W116 was the most distinctive residue of the site: a broad aromatic side chain on a target helix, set among the basic residues K110, R113 and K117. A binder therefore had two features to meet there, an apolar aromatic surface and a cluster of positive charge. The target was the regulatory protein RecX from Chloroflexota, a member of a family best known for modulating the recombinase RecA. Every structure and every binding outcome described here was computed, and none was measured.

Target sequence: MLDQNLAEASNAARRFIAYRLRSEREVARRLSKKFEPPTIEATIAQMYRENLLDDIRFAKSFTDSRMGSRPKSAAKIRQELKSKGVSREIAYTVTADLSDYESALAAAHKKARSLWKNTEGDFSKKLSNHLAQRGFSYDLSNRIVRMVCRDIYHQSEQ

The binder was a nanobody, numbered sequentially along its chain.

Starting binder sequence: QVQLQESGGGLVQAGGSLRLSCAKSGRNISIDEMGWFRQAPGKEREFVAAISMSSGSTNYADSVKGRFTILRDKGMNTAYLQMNSLEPEDTAVYYCAAVHDDDSLNTFYIFWGQGTQVTVSS

Backbone model:
């Protein structure tokens, strides 16, 4: 009975992890739909023995996926990692080398490609909203938006 | 030094037509889109039309759709705006815009012309 439940839960966890890396909390949450806590605890221990769970590896992969063409702020990434059950220490470690300035500039340049067919006012407003959505601070976002608007709408050709 | 020179503006009666042209000269830099904006007195510069220099895909502001046509000459880095059925509300300074967009260098830049006056009398 218990051995059969553990085998069933372990197979479910392996399938879930095979699709993509998961945090411990994600696996526990998925298993809670069908299995009781003792079985979930034993299954998680088994996934660690099999090297299928590693919150550091998960957090690194998660962070990299958020740093695509429109990156998020380090604080936003840490907030999302926390919601996945990743410890504060791991979240800070994996985001330690991120530059919010470089990330915000990259996000703004990419978004500008879709916004340039607007008035300057609408461009500025939509770009500010985009950076806020990505988790950048008000001060950094304002600085980036002013710089990008100056470069697009108030440049001089020499 | 990239320069955009607009031409073809002027005075026209309502219902008339004008054709604007915009030619890029100077530094040999790739241009991905060209387009037109306009600015009437007391208003912000607003989008009119744009065309992809590679594919020929076009975009129009709702206020000009069906009346204006944007065209391109790929070989000359030139865009044209055919404006038909002109109305007094089309009176504005028309600015050419040329977009340089290099995703590999994370570069997005717009060059602007000096503007050409279009005046539509009733």
């Amino acid at each position: 009975m218990l051995d059969q439940n553990l085998a069933e839960a372990s197979n479910a966890a392996r399938r879930f992890i095979a699709y993509r890396l998961r945090s411990e909390r994600e696996v526990a949450r998925r298993l809670s739909k069908k299995f009781e806590p003792p079985t979930i605890e034993a299954t998680i221990a088994q996934m660690y023995r099999e090297n299928l769970l590693d919150d550091i590896r998960f957090a690194k992969s998660f962070t990299d996926s958020r740093m695509g063409s429109r990156p998020k702020s380090a604080a936003k990434i840490r907030q999302e990692l926390k919601s996945k059950g990743v410890s504060r220490e791991i979240a800070y470690t994996v985001t330690a080398d991120l530059s919010d300035y470089e990330s915000a500039l990259a996000a703004a340049h990419k978004k500008a490609r879709s916004l340039w067919k607007n008035t300057e006012g609408d461009f500025s407003k939509k770009l500010s909203n985009h950076l806020a959505q990505r988790g950048f601070s008000y001060d950094l976002s304002n600085r980036i938006v002013r710089m990008v608007c100056r470069d697009i709408y108030h440049q001089s050709e020499q | 030094q990239v320069q955009l020179q607009e031409s073809g503006g002027g005075l026209v009666q309502a219902g008339g037509s004008l054709r604007l042209s915009c030619a890029k000269s100077g530094r040999n830099i790739s241009i991905d889109e060209m387009g037109w904006f306009r600015q009437a007195p007391g208003k912000e510069r607003e989008f009119v039309a744009a065309i992809s220099m590679s594919s020929g895909s076009t975009n129009y502001a709702d206020s000009v759709k069906g009346r204006f046509t944007i065209l391109r000459d790929k070989g000359m880095n030139t865009a044209y705006l055919q404006m038909n059925s002109l109305e007094p509300e089309d009176t504005a300074v028309y600015y050419c815009a040329a977009v340089h967009d290099d995703d590999s260098l994370n570069t997005f830049y717009i060059f602007w012309g000096q503007g050409t006056q279009v005046t539509v009398s009733s």

In the starting model, the binder's E33 (CDR1) formed a salt bridge with the target's K117 and lay against W116. In CDR3, D101 and D103 paired with R113, and D103 also with K110. F108 sat against A112, R113, W116 and I152, while I110 touched W116 and I152. N59 (CDR2) hydrogen-bonded to K117. This design was the first baseline.

In trial 1, the variant carrying D103P, N106K and F108L, all in CDR3, was predicted to bind the target less tightly than the baseline, which was kept. D103 had bridged K110 and R113, whereas P103 made no steady contact. K106 stayed near H109 only marginally, and L108 kept A112 and R113 but lost W116 and I152. The loss of a negative charge facing two positive side chains probably contributed, although the three mutations were not separated.

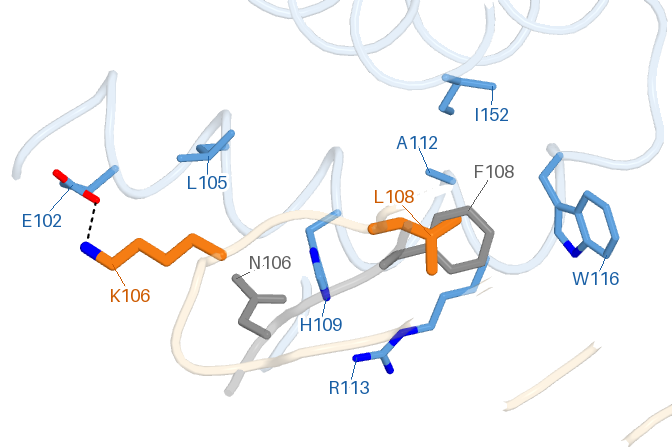
F108L and N106K in trial 1, with the old side chains in gray, the new ones in orange and the target's residues, among them H109, R113 and W116, in blue. These views use one predicted model apiece and draw its polar contacts as dashes; only those that persist from model to model count as bonds in the text.

For trial 2, the model estimated that D102E and Y109N, both in CDR3, did not change binding appreciably, and the baseline stood. Residue 102 lay at the edge of R113 before and after, its negative charge preserved. Y109 had rested on the target's Q155, a contact that N109 did not keep. The contact with Q155 was probably worth little to the starting design.

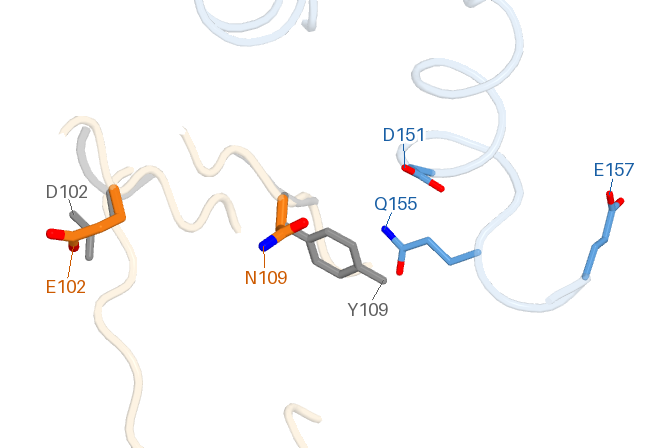
Y109N and D102E in trial 2, near the target's D151, Q155 and E157.

Owing to E33D in CDR1 and N106S in CDR3, the complex of trial 3 was predicted to hold about as well as before, and the baseline was again retained. D33 still lay against W116, but its salt bridge moved from K117 to R113. S106, like N106, made only a marginal contact, now with H109 alone. Elsewhere F108 lost W116 and D103 lost K110, while V99 gained R113 and T107 gained H109. Keeping the negative charge at position 33 probably helped to balance these shifts.

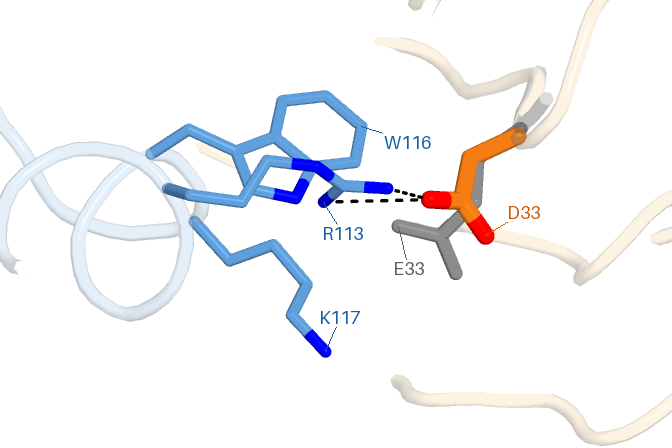
E33D in trial 3, with the target's R113, W116 and K117.

In trial 4, the binder with A97D, Y109K and I110L, all in CDR3, was expected to bind far less avidly than the baseline, which was not replaced. A97 had sat at the margin of W116, Y109 on Q155, and I110 against W116 and I152 with a backbone hydrogen bond to Q155. The variant was not placed reliably on the target, so its own contacts are unknown. A charged side chain in place of a small apolar one near W116 is a possible cause, but the trial did not isolate it.

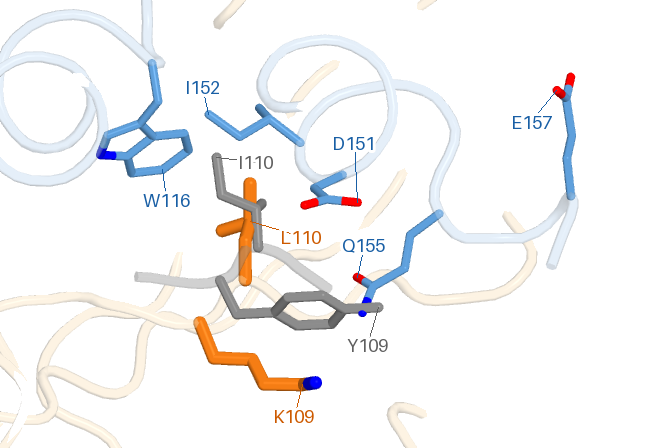
I110L and Y109K in trial 4, with the target's W116, I152 and Q155 among the residues drawn.

The pair T107L and I110L in trial 5 can be thought of as a predicted upgrade to binding, a plain one, and the pair was carried forward as the new baseline. L110 reproduced the contacts of I110 with W116 and I152 and the backbone hydrogen bond to Q155. L107 touched R113 only marginally, and the backbone hydrogen bond that T107 had made to R113 was gone, as was the contact of Y109 with Q155. These contacts do not explain the improvement.

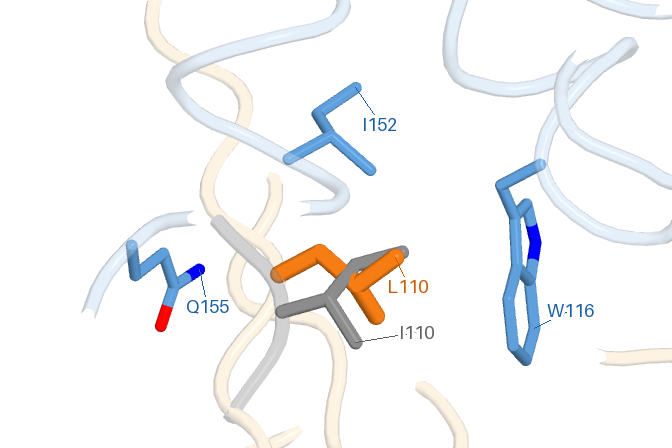
I110L in trial 5, with the target's W116, I152 and Q155.

With F108A and L110V introduced together in trial 6, the predicted affinity of the binder fell sharply, and the baseline was kept. F108 had covered H109, A112, R113 and W116, and L110 had held W116 and I152. No trustworthy arrangement of the variant was obtained, so the new contacts cannot be described. Alanine offers far less apolar surface than phenylalanine, which probably mattered beside W116, though the shortening at 110 may have added to the loss.

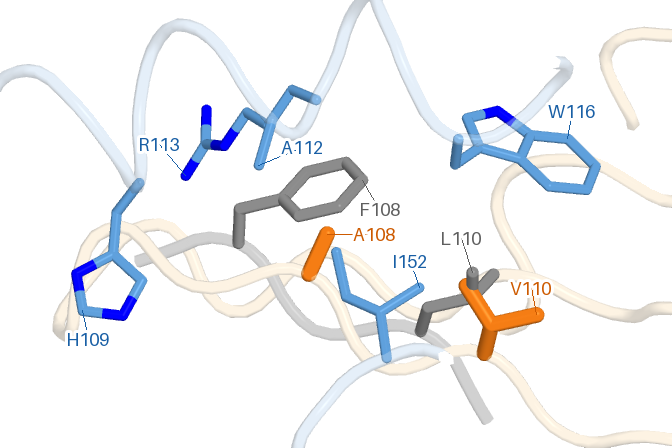
F108A and L110V in trial 6, with the target's H109, R113, W116 and I152 among the residues drawn.

In trial 7, the variant with N59Y in CDR2 and N106V in CDR3 was predicted to bind less tightly than the baseline, which remained in place. Y59 lay against K117 but no longer hydrogen-bonded to it. V106 settled on K110, L107 reached H109, and D103 lost its salt bridge with K110. The missing polar link to K117 probably carried part of the cost.

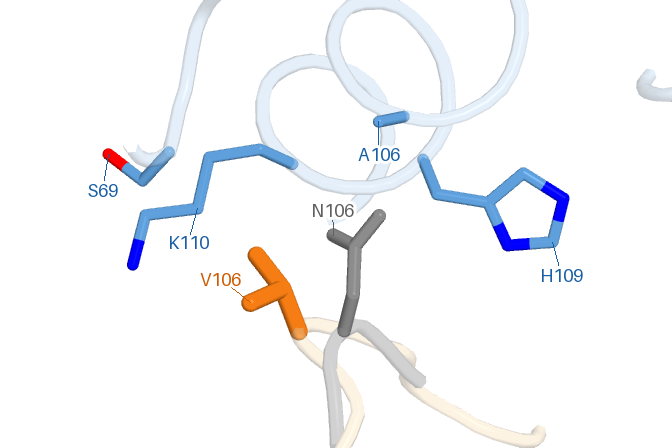
N106V in trial 7, with the target's S69, A106, H109 and K110.

For trial 8, the model estimated that D101A, D103E and F108L, all in CDR3, diminished binding, and the baseline was unchanged. A101 lost the salt bridge with R113 and most of the contact. E103 kept a salt bridge with R113 but not with K110. L108 held A112 and R113 while giving up H109 and W116, and L107 gained H109. Leucine, being smaller and not aromatic, was probably a poorer partner for W116 than phenylalanine.

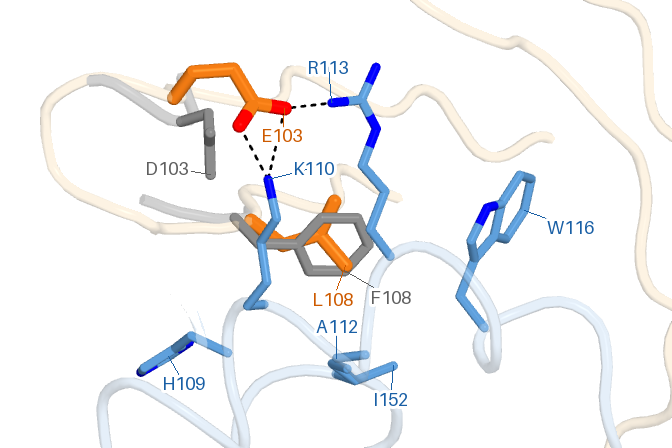
F108L and D103E in trial 8, with the target's K110, R113 and W116 among the residues drawn.

Owing to L107I and L110I in CDR3, the complex of trial 9 was predicted to stay about as strong as before, so neither mutation was adopted. I107 stayed at the margin of R113, I110 kept all the contacts of L110, and Y109 regained Q155. Leucine and isoleucine are apolar isomers of equal size, which probably explains the tolerance. Since this variant differed from the starting binder only by T107I, the comparison also suggested that the gain of trial 5 came from replacing threonine with an apolar residue at 107.

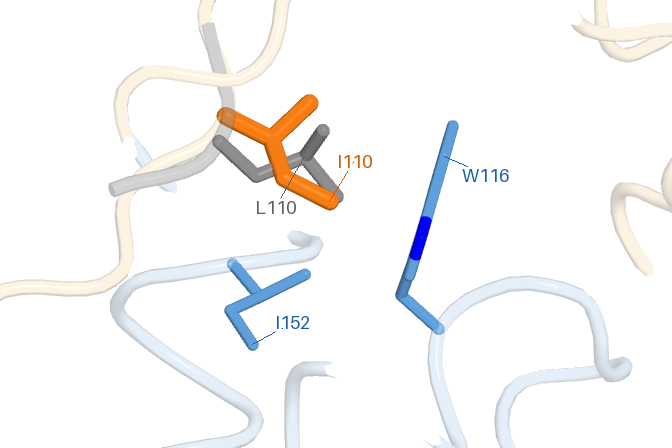
L110I in trial 9, with the target's W116 and I152.

In trial 10, the binder with N59E in CDR2 and F108L in CDR3 was expected to bind far less avidly than the baseline, which was retained. E59 exchanged a hydrogen bond with K117 for a salt bridge, and L107 gained H109. Against this, L108 kept only R113, losing H109, A112 and W116, and D103 lost K110. The new charge pair probably could not repay the lost apolar contact at 108.

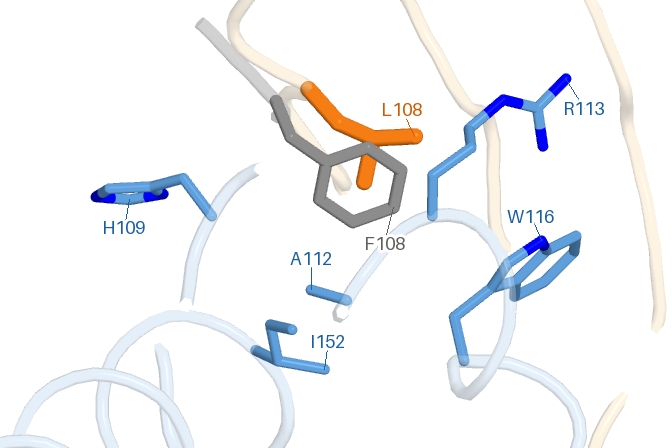
F108L in trial 10, with the target's H109, A112, R113, W116 and I152.

D103G and F108Y, the CDR3 pair of trial 11, amounted to a large predicted downgrade, and the baseline stood. D103 had bridged K110 and R113, and F108 had covered H109, A112, R113 and W116. The variant's position on the target could not be modelled with confidence. Glycine has no side chain with which to form a salt bridge, a probable part of the loss, but the effect of the tyrosine was not separated from it.

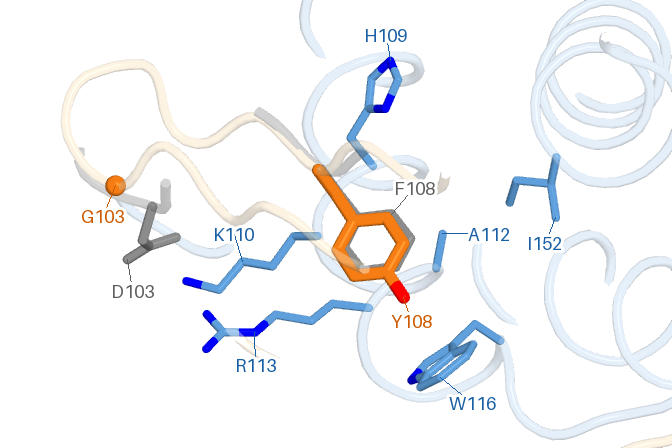
F108Y and D103G in trial 11, with the target's K110, R113 and W116 among the residues drawn.

With A50F in CDR2 and N106H and F108M in CDR3 introduced together in trial 12, the predicted affinity fell by a large margin, and the baseline was not changed. A50 had rested on W116, N106 had lain near A106 and H109, and F108 had covered its usual four residues. The model gave no dependable placement for the variant. Phenylalanine is much bulkier than alanine and may have been too large at position 50, but the contacts cannot settle which mutation did the harm.

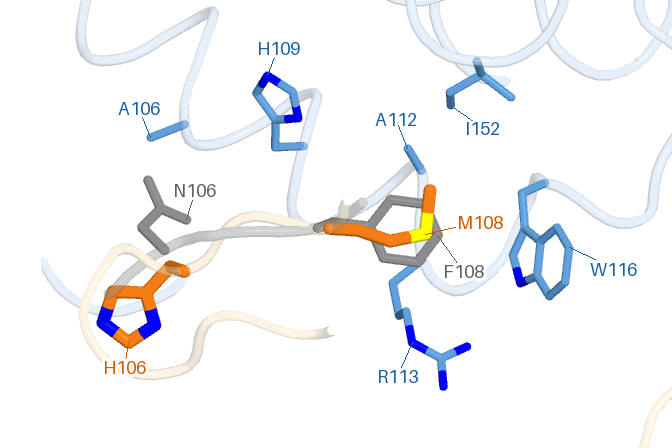
F108M and N106H in trial 12, with the target's A106, H109, R113 and W116 among the residues drawn.

In trial 13, the variant with D101I, D103E and L105R, all in CDR3, was predicted to bind the target more tightly than the baseline, by a plain margin, and it became the new baseline. I101 lost the salt bridge of D101 but still lay against R113. E103 kept R113 and gave up K110, and R105, like L105, had no steady contact. Elsewhere, the side chain of N106 hydrogen-bonded to the backbone of A106, A50 reached K117, and L107 reached H109. These added contacts may account for the gain, which cannot be assigned to any one mutation.

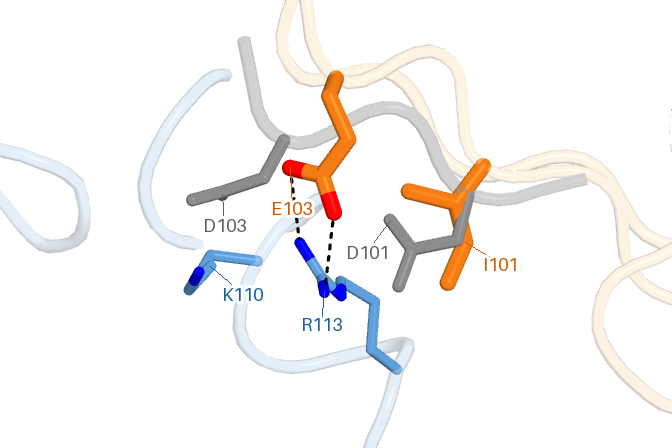
D103E and D101I in trial 13, with the target's K110 and R113.

For trial 14, the model estimated that A97V, I101R and F111R, all in CDR3, diminished binding, and the baseline was kept. V97 made a fuller contact with W116, and R111 remained marginal to Q155, as F111 had been. R101 still touched R113 but brought a like charge close to it, and the resulting repulsion probably hurt. F37 gained K117, while E33, A50 and N59 all lost their contacts with that lysine.

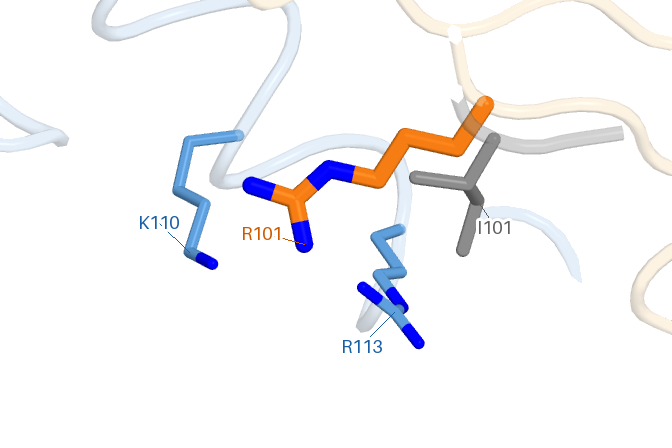
I101R in trial 14, with the target's K110 and R113.

Owing to E33N in CDR1 and F108Y in CDR3, the complex of trial 15 was predicted to weaken greatly, and the baseline remained. E33 had paired with K117 and lain against W116. F108 had touched H109, A112, R113, W116 and I152 and made a backbone hydrogen bond to H109. The variant's pose was too uncertain to read. Asparagine is neutral and cannot replace the salt bridge with K117, which was probably one cause.

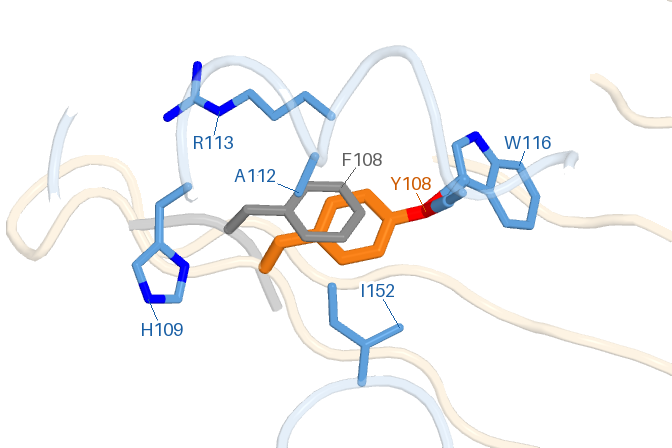
F108Y in trial 15, with the target's H109, A112, R113, W116 and I152.

In trial 16, the binder with A50E in CDR2 and V99L and I101D in CDR3 was expected to bind far less avidly than the baseline, which was not replaced. E50 formed a salt bridge with K117 but left W116, D101 formed one with R113, and L99 touched both R113 and W116. Meanwhile E33 switched from K117 to R113, E103 lost R113, and N59 lost K117. The added acids probably competed with existing ones for the same basic residues.

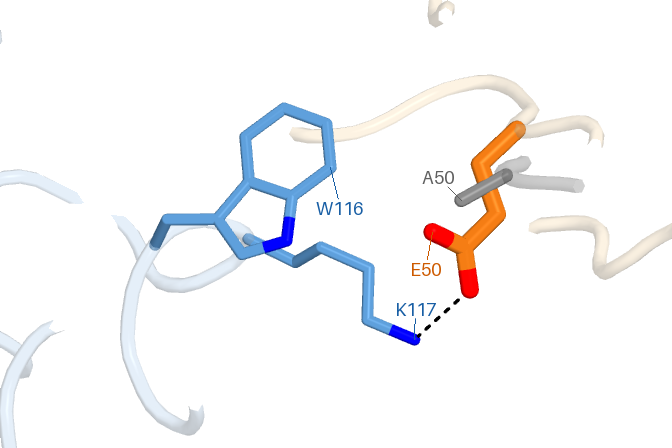
A50E in trial 16, with the target's W116 and K117.

The best design overall was therefore the one from trial 13, carrying T107L, I110L, D101I, D103E and L105R, and it was predicted to bind far more tightly than the starting binder. Its modelled interface was only moderately certain.

Final binder sequence: QVQLQESGGGLVQAGGSLRLSCAKSGRNISIDEMGWFRQAPGKEREFVAAISMSSGSTNYADSVKGRFTILRDKGMNTAYLQMNSLEPEDTAVYYCAAVHIDESRNLFYLFWGQGTQVTVSS

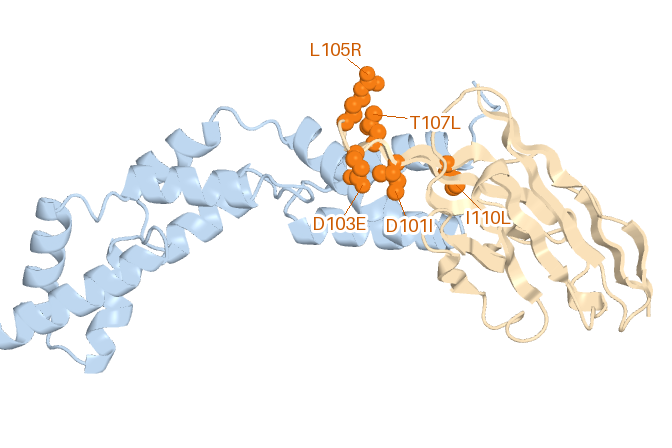
The whole final complex, with the target in pale blue, the binder in pale orange and the side chains that differ from the start shown as orange spheres.

Taken together, the predictions favored a binder that covered W116 with apolar side chains and met the surrounding basic residues with a few well-placed acids. Position 108 appeared to need phenylalanine: leucine, alanine, tyrosine and methionine all came with losses, though always alongside other mutations. Position 110 suited leucine or isoleucine, and position 107 favored either of them over threonine. An acid at 33 served K117 or R113, and one at 103 served R113. Proline or glycine at 103 and asparagine at 33 appeared only in weaker variants. Position 101 accepted isoleucine in the best design, while arginine there risked repulsion with R113. Asparagine at 59 and a small alanine at 50 were the safer choices beside K117 and W116. The predictions advised against trading aromatic contact for one more salt bridge, and against adding acids where the basic residues already had partners.